Minibinder variants against a high-potential iron-sulfur protein

The target was a high-potential iron-sulfur protein from Betaproteobacteria, a member of a family of small electron carriers. The site consisted mostly of loops, together with a short stretch of helix.

Target sequence: MPVSRRRFMIIAASVASTTVLSTESRADAPLLPVTDPTAQALGYTEDASKVDKSKFARYQAGQTCANCQLYSGKPGAATGPCATYGGKLVYAKGWCNAYVKKA

Starting minibinder, 89 residues: PSRRDRRIMRRLRRLLKKAAKAVGSRRKLLRYIRRMKRLALRMSKKNKLIRDMYAPLVSMEALIKMGGMSKKTRRRMARWLREMRAALA

This is the structural model for those sequences.
Amino acid sequence: MPVSRRRFMIIAASVASTTVLSTESRADAPLLPVTDPTAQALGYTEDASKVDKSKFARYQAGQTCANCQLYSGKPGAATGPCATYGGKLVYAKGWCNAYVKKA
Amino acid sequence: PSRRDRRIMRRLRRLLKKAAKAVGSRRKLLRYIRRMKRLALRMSKKNKLIRDMYAPLVSMEALIKMGGMSKKTRRRMARWLREMRAALA
């Protein structure tokens, strides 16, 4: 028995109505886990003062996510989204080897 | 470096040259960067260049995805790609 196109349209409208009821936008991205394979490959640390400079020669004192071009957290916030990790939250005091100084 | 690592480094050098010439095309540049990321991860973990090659490629990918491909940003990326290629010489 073929499925009616009107039946599909009713189902799609119900899903659309559900999304309309959920129009509130929330910035509740997950915290980047330190076990994340990309974070491990880039030496992500939640506290930049703990960076092993002998392992990460690009690190310079003062570099943190808070002053990284790829970080979009608000000033003063403890965490914020990072483009490197698809918008997952990183600690503002953290660091990783993908650091790019803000222009 | 191993024979496999030397082959990967030669391929990376060629891709870096092509990528530096492609900074005017967001789509082409992303394609080259993603290919180079995969190649860099195939090198031996003992090869110090893994971190030196992989991290900047991730940075460039993230900058492109943020949508800022101004003339200044394209010039920064081209210079960066050429410097990475020189480091593999």

At the outset, the binder's third helix lay against nonpolar target residues (Ala41, Leu42, Phe56, Leu70 and Ala83) and also met the target's Lys55, Asn97 and the backbone of Ala98. All structures and outcomes described here were computed, not measured. Each mutant was made from the best design so far, and all substitutions were in the binder.

1. All told, the I50Y mutant was predicted to bind the target more strongly than the starting design. Neither isoleucine nor the larger, aromatic tyrosine made a lasting target contact from this position in helix 3. The binder shifted on the target, but the contacts did not explain the gain. Tyr50 was carried forward.

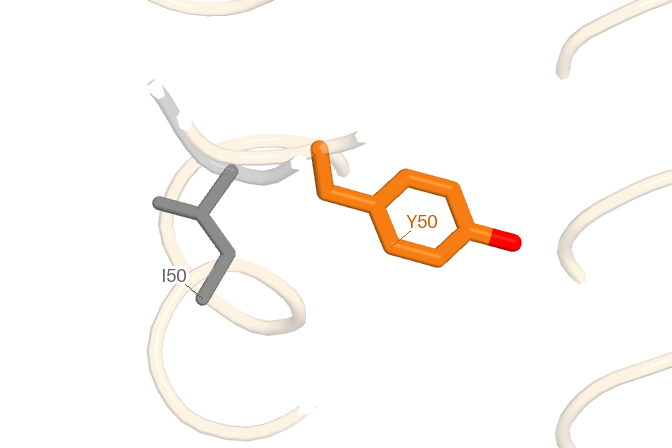
I50Y, with the old side chain in gray and the new one in orange; target residues, blue in other close-ups, are too distant to appear. Each close-up shows one of several predicted models, with close polar atoms joined by dashes; only those that persist from model to model count as bonds in the text.

2. For A62L with L63F, the computed call was far worse. In helix 3, Ala62 had rested against the target's Leu70 and Ala83, and Leu63 against its Gln69 and Leu70. With both enlarged, the binder could not be placed reliably. Crowding around the target's Leu70 was a plausible cause, though neither substitution could be blamed alone. Both were dropped.

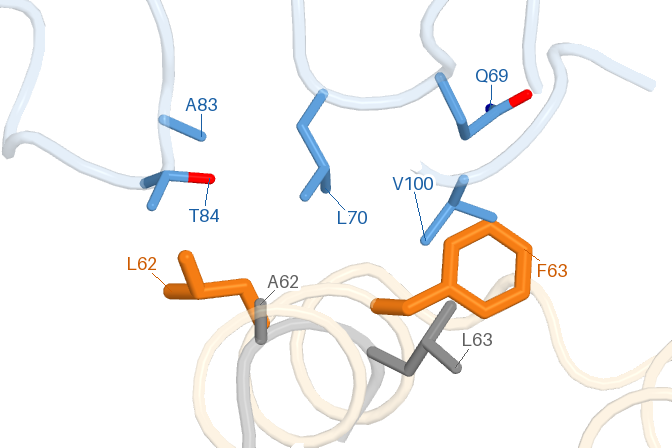
A62L and L63F beside target residues Gln69, Leu70, Ala83, Thr84 and Val100.

3. Introducing A62P gave much looser predicted binding. The alanine's contacts with target Leu70 and Ala83 gave way to a complex with no dependable arrangement. Proline lacks the amide hydrogen that holds the middle of a helix together, so it may have distorted helix 3 where it met the target.

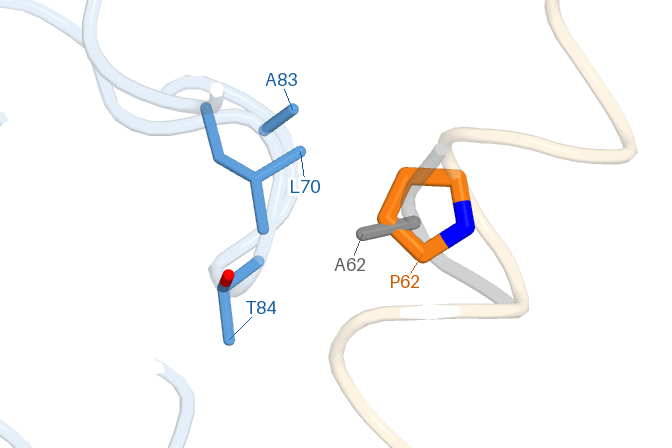
A62P beside target residues Leu70, Ala83 and Thr84.

4. The R4S mutant was set against the best design so far, and its modelled binding was indistinguishable. Position 4 lay in helix 1 and had no consistent contact with the target as either arginine or serine. The binder moved on the target, but losing this positive charge seemed to matter little. Arg4 stayed.

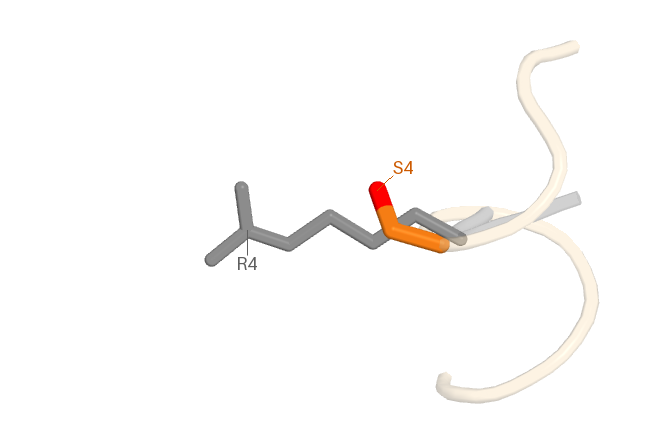
R4S, with the old binder laid onto the new pose and no target residue near enough to draw.

5. Versus the best design so far, the S59R mutant was predicted to be the weaker binder. Ser59, in helix 3, had hydrogen-bonded to the backbone of target Ala98. In a shifted complex, the arginine bonded instead to the backbone of target Asn97 and lay against the target's Arg58, Ala98 and Val100. Repulsion from Arg58 and loss of the original bond may have outweighed the new contacts.

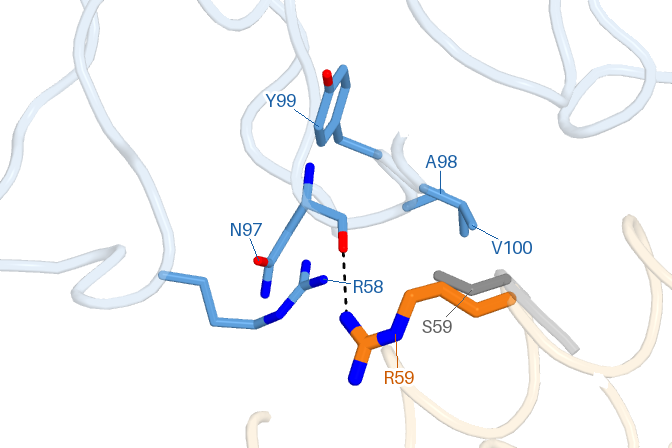
S59R near target Arg58, Asn97, Ala98 and Val100, with the old binder laid onto the new pose.

6. S59L came out far behind the best design so far in the predictions. Leucine had no hydroxyl to offer the backbone of target Ala98, and no convincing complex emerged. In this design, added nonpolar bulk apparently could not replace the serine's hydrogen bond.

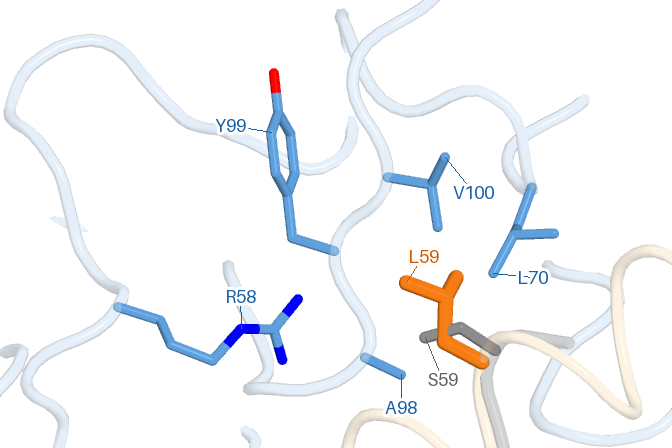
S59L laid onto the earlier pose, near target Arg58, Leu70, Ala98 and Val100.

7. Overall, the A55T mutant was expected to bind the target much more weakly. Ala55, in helix 3, had sat against target Asn97, whereas the mutant had no well-defined position on the target. The helix probably passed too close to that loop to admit a branched side chain.

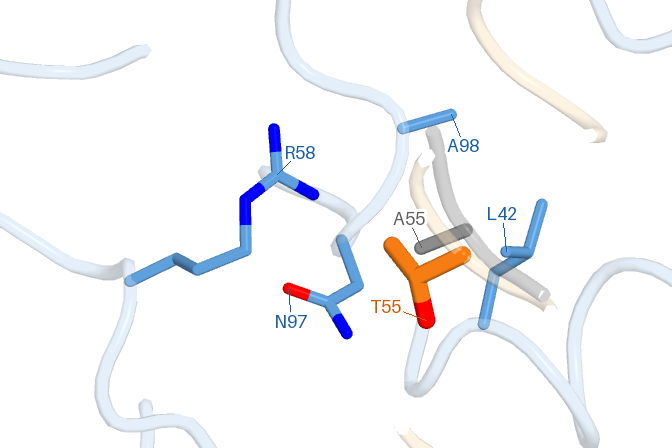
A55T laid onto the earlier pose, near target Leu42, Arg58, Asn97 and Ala98.

8. For A55D, the predicted verdict was far worse. The alanine's fit against target Asn97 again gave way to an uncertain complex. Aspartate is larger than alanine and costly to remove from water, and either property could have counted against it in a confined space.

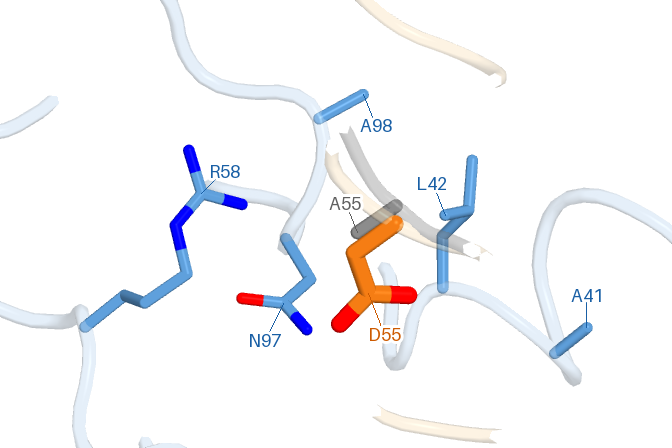
A55D laid onto the earlier pose, near target Leu42, Arg58, Asn97 and Ala98.

9. With Y54M introduced, modelled binding became much looser. Tyr54, in helix 3, had covered Ala41 and Leu42 on the helical part of the target site, and with methionine the binder found no reliable seat. A flexible chain seemed a poor replacement for a broad, rigid ring on this nonpolar patch.

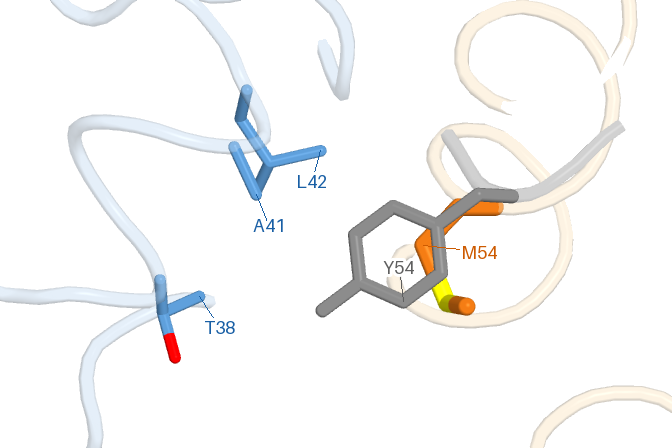
Y54M beside target residues Thr38, Ala41 and Leu42.

10. When the S59M mutant was compared with the best design so far, its computed binding was far inferior. Methionine could not reproduce the serine's hydrogen bond to the backbone of target Ala98, and the binder's placement became doubtful. At this stage, the interface appeared to depend on that polar anchor.

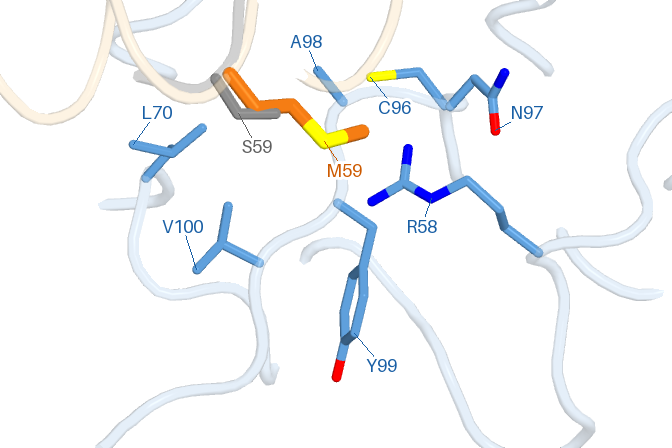
S59M laid onto the earlier pose, near target Arg58, Leu70, Asn97, Ala98 and Val100.

11. Relative to the best design so far, L63S was predicted to be a much weaker binder. Leu63, in helix 3, had leaned on target Gln69 and Leu70, and the mutant yielded no trustworthy complex. Serine was presumably too short and polar to cover the target's leucine.

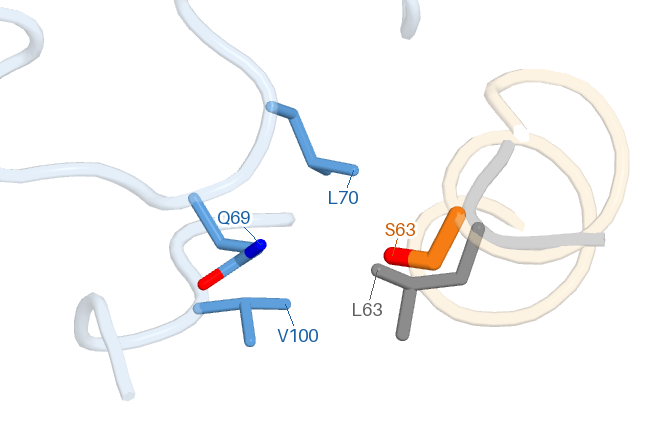
L63S laid onto the earlier pose, near target Gln69, Leu70 and Val100.

12. S59A was computed to fall far behind the best design so far. The substitution removed only the hydroxyl that bonded to the backbone of target Ala98, yet no settled binding mode remained. Since alanine added no bulk and suits helices, this was the clearest sign that the hydrogen bond itself mattered in this design.

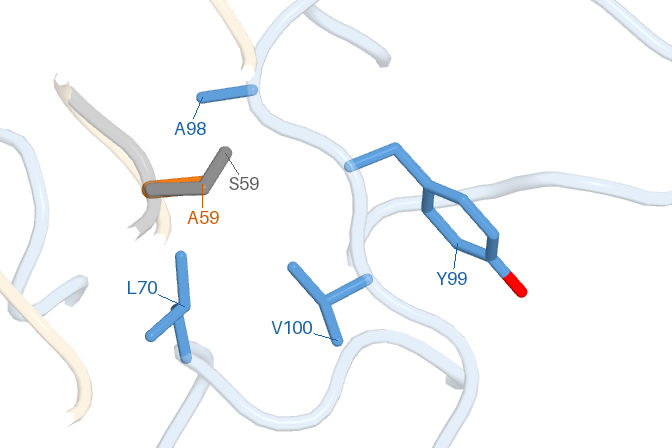
S59A beside target residues Leu70, Ala98, Tyr99 and Val100.

13. All told, the A62T mutant was predicted to bind the target much more strongly. Threonine touched target Leu70 and Ala83, just as alanine had, so no new partner accounted for the gain. Its modest extra volume may have filled the space between helix and target more snugly. Thr62 joined Tyr50 in the best design so far.

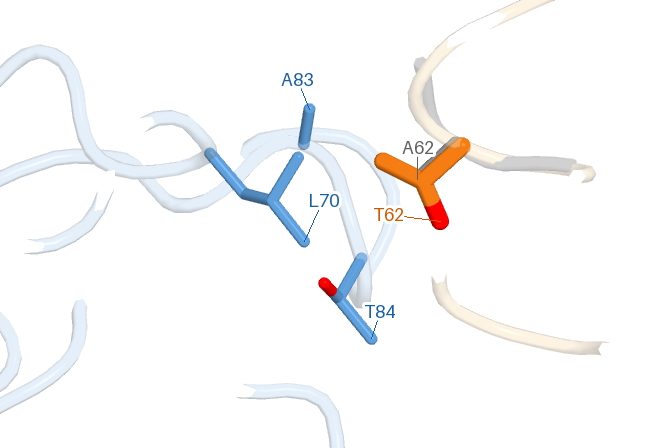
A62T beside target residues Leu70, Ala83 and Thr84.

14. For V58Y with L63T, the modelled call was far worse. In helix 3, Val58 had contacted target Leu42, and Leu63 had contacted target Gln69 and Leu70. The double mutant could not be positioned with any certainty. Tyrosine may have been too large, or threonine too short and polar, but their effects were not separated. Neither was kept.

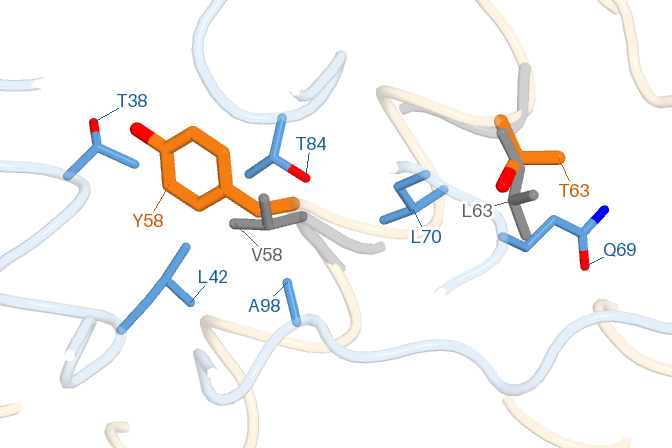
V58Y and L63T laid onto the earlier pose, near target Leu42, Gln69, Leu70 and Ala98.

15. Introducing A55G and K72M together gave tighter predicted binding. Where Ala55 had pressed on target Asn97, glycine only grazed the target's Leu42, Arg58, Asn97 and Ala98. In helix 4, Met72 settled against target Ala103, which the lysine had merely brushed. Elsewhere, the binder's Arg51 gained a hydrogen bond to the backbone of target Lys55, contact with target Phe56 and a bond from its own backbone to target Asn97, while binder Leu63 lost touch with target Gln69. Glycine may have let the helix approach more closely, and methionine may have added nonpolar contact, but neither was tested alone. Both were carried forward.

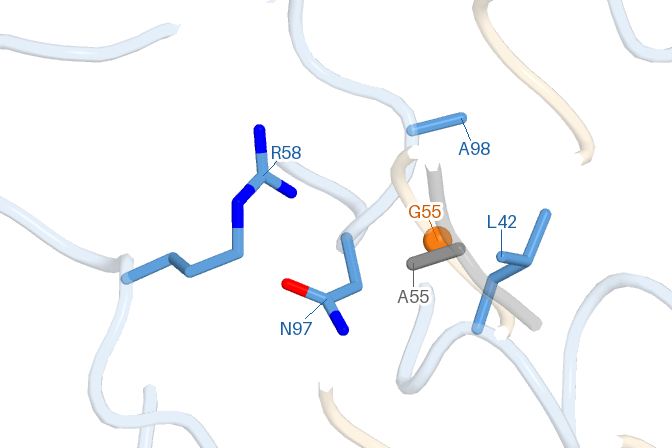
A55G beside target residues Leu42, Arg58, Asn97 and Ala98.

16. The R51P mutant was set against the best design so far, and its predicted binding was superior. At this helix 3 position, proline gave up the arginine's bond to target Lys55 but kept the contact with target Phe56 and the backbone hydrogen bond to target Asn97. Binder Ser59 now also nestled against target Ala98, and target Val100 gained contact with binder Leu63 while losing it with binder Arg76. Proline is often tolerated early in a helix, and its rigid ring may have steadied the backbone beside the target's phenylalanine. Pro51 was retained.

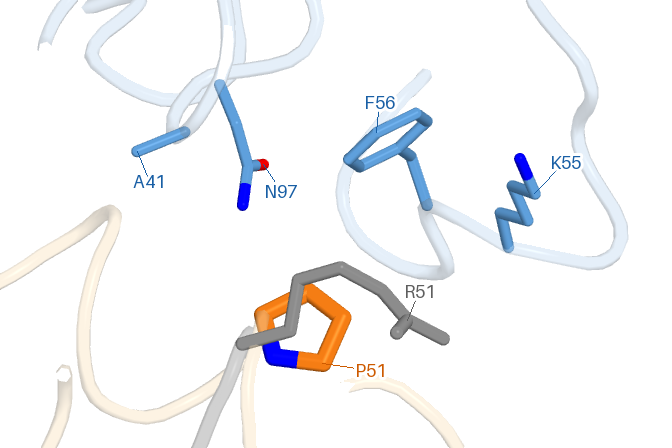
R51P beside target residues Ala41, Lys55, Phe56 and Asn97.

17. Versus the best design so far, the P51Q mutant was modelled as the weaker binder. Glutamine preserved the backbone bond to target Asn97 but lay against target Lys55 instead of Phe56, and binder Ser59 lost its close fit against target Ala98. This suggested that proline's rigidity or its contact with the aromatic ring was useful. Pro51 stayed.

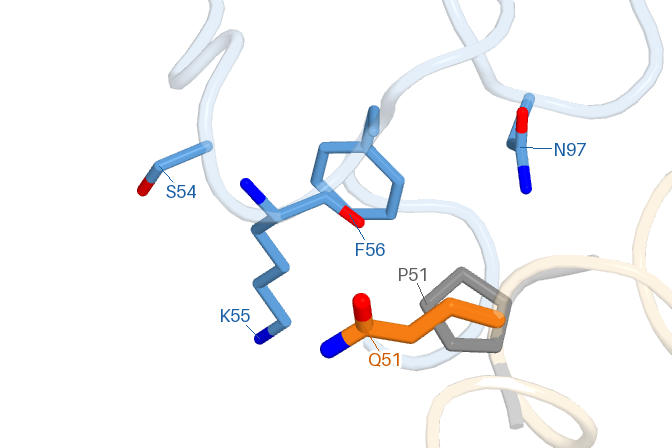
P51Q beside target residues Ser54, Lys55, Phe56 and Asn97.

18. Tested on the design that now carried Pro51, S59M was predicted to come out level with the best design so far. Methionine lost the hydrogen bond to the backbone of target Ala98 but lay against that residue and target Val100. The same substitution had been very costly in mutant 10, so the intervening changes may have made the interface less reliant on the bond. Ser59 was kept.

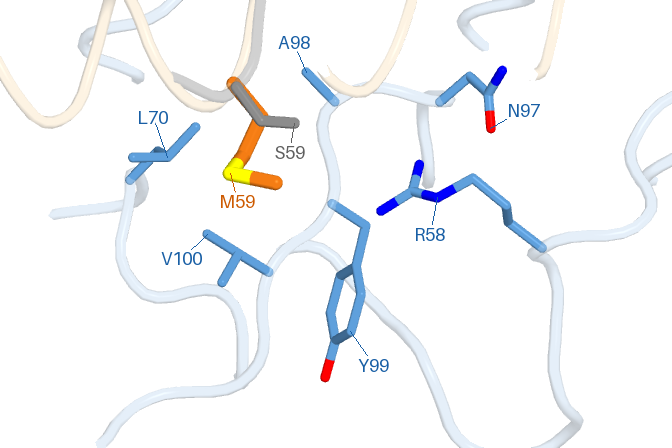
S59M beside target residues Arg58, Leu70, Asn97, Ala98 and Val100.

The best design overall was mutant 16, which carried I50Y, R51P, A55G, A62T and K72M. It was predicted to bind far better than the starting design, and its interface was modelled with confidence.

Final sequence: PSRRDRRIMRRLRRLLKKAAKAVGSRRKLLRYIRRMKRLALRMSKKNKLYPDMYGPLVSMETLIKMGGMSKMTRRRMARWLREMRAALA

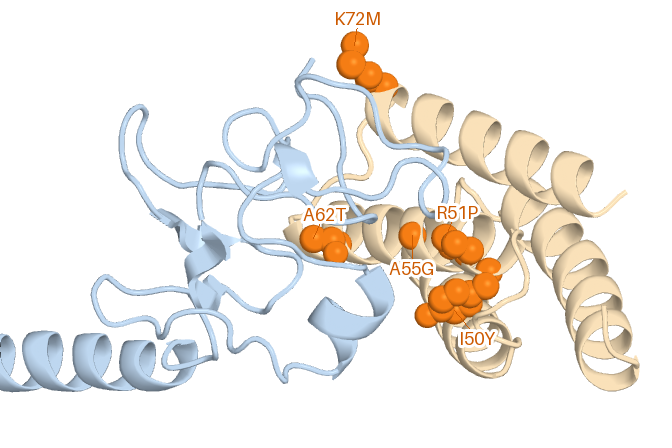
The final complex, with the target in pale blue, the binder in pale orange and the side chains that differ from the start as orange spheres.

The predictions favored an interface carried by a closely fitting, mostly nonpolar face of binder helix 3. At one end, they preferred proline at position 51 against target Phe56, aromatic Tyr54 over target Ala41 and Leu42, and a very small residue at 55 beside target Asn97. Compact Val58 sat against target Leu42 and Ala98, and serine at 59 bonded to the Ala98 backbone, with methionine an equal only in the improved design. Farther along, binder Thr62, Leu63 and Met66 gathered around target Leu70, with threonine the best residue tried at 62. Tyr50 helped without an evident contact. From helix 4, Arg76 bonded to the backbone of target Lys101 and Trp80 rested on target Val100, although neither was varied.

The predictions disfavored threonine or aspartate at binder position 55, proline at 62, and arginine at 59 near target Arg58. They also went against replacing the ring at 54 with methionine or the leucine at 63 with a small polar residue. Bulky side chains at 58, 62 and 63 fared poorly too, though these were tried only in double mutants.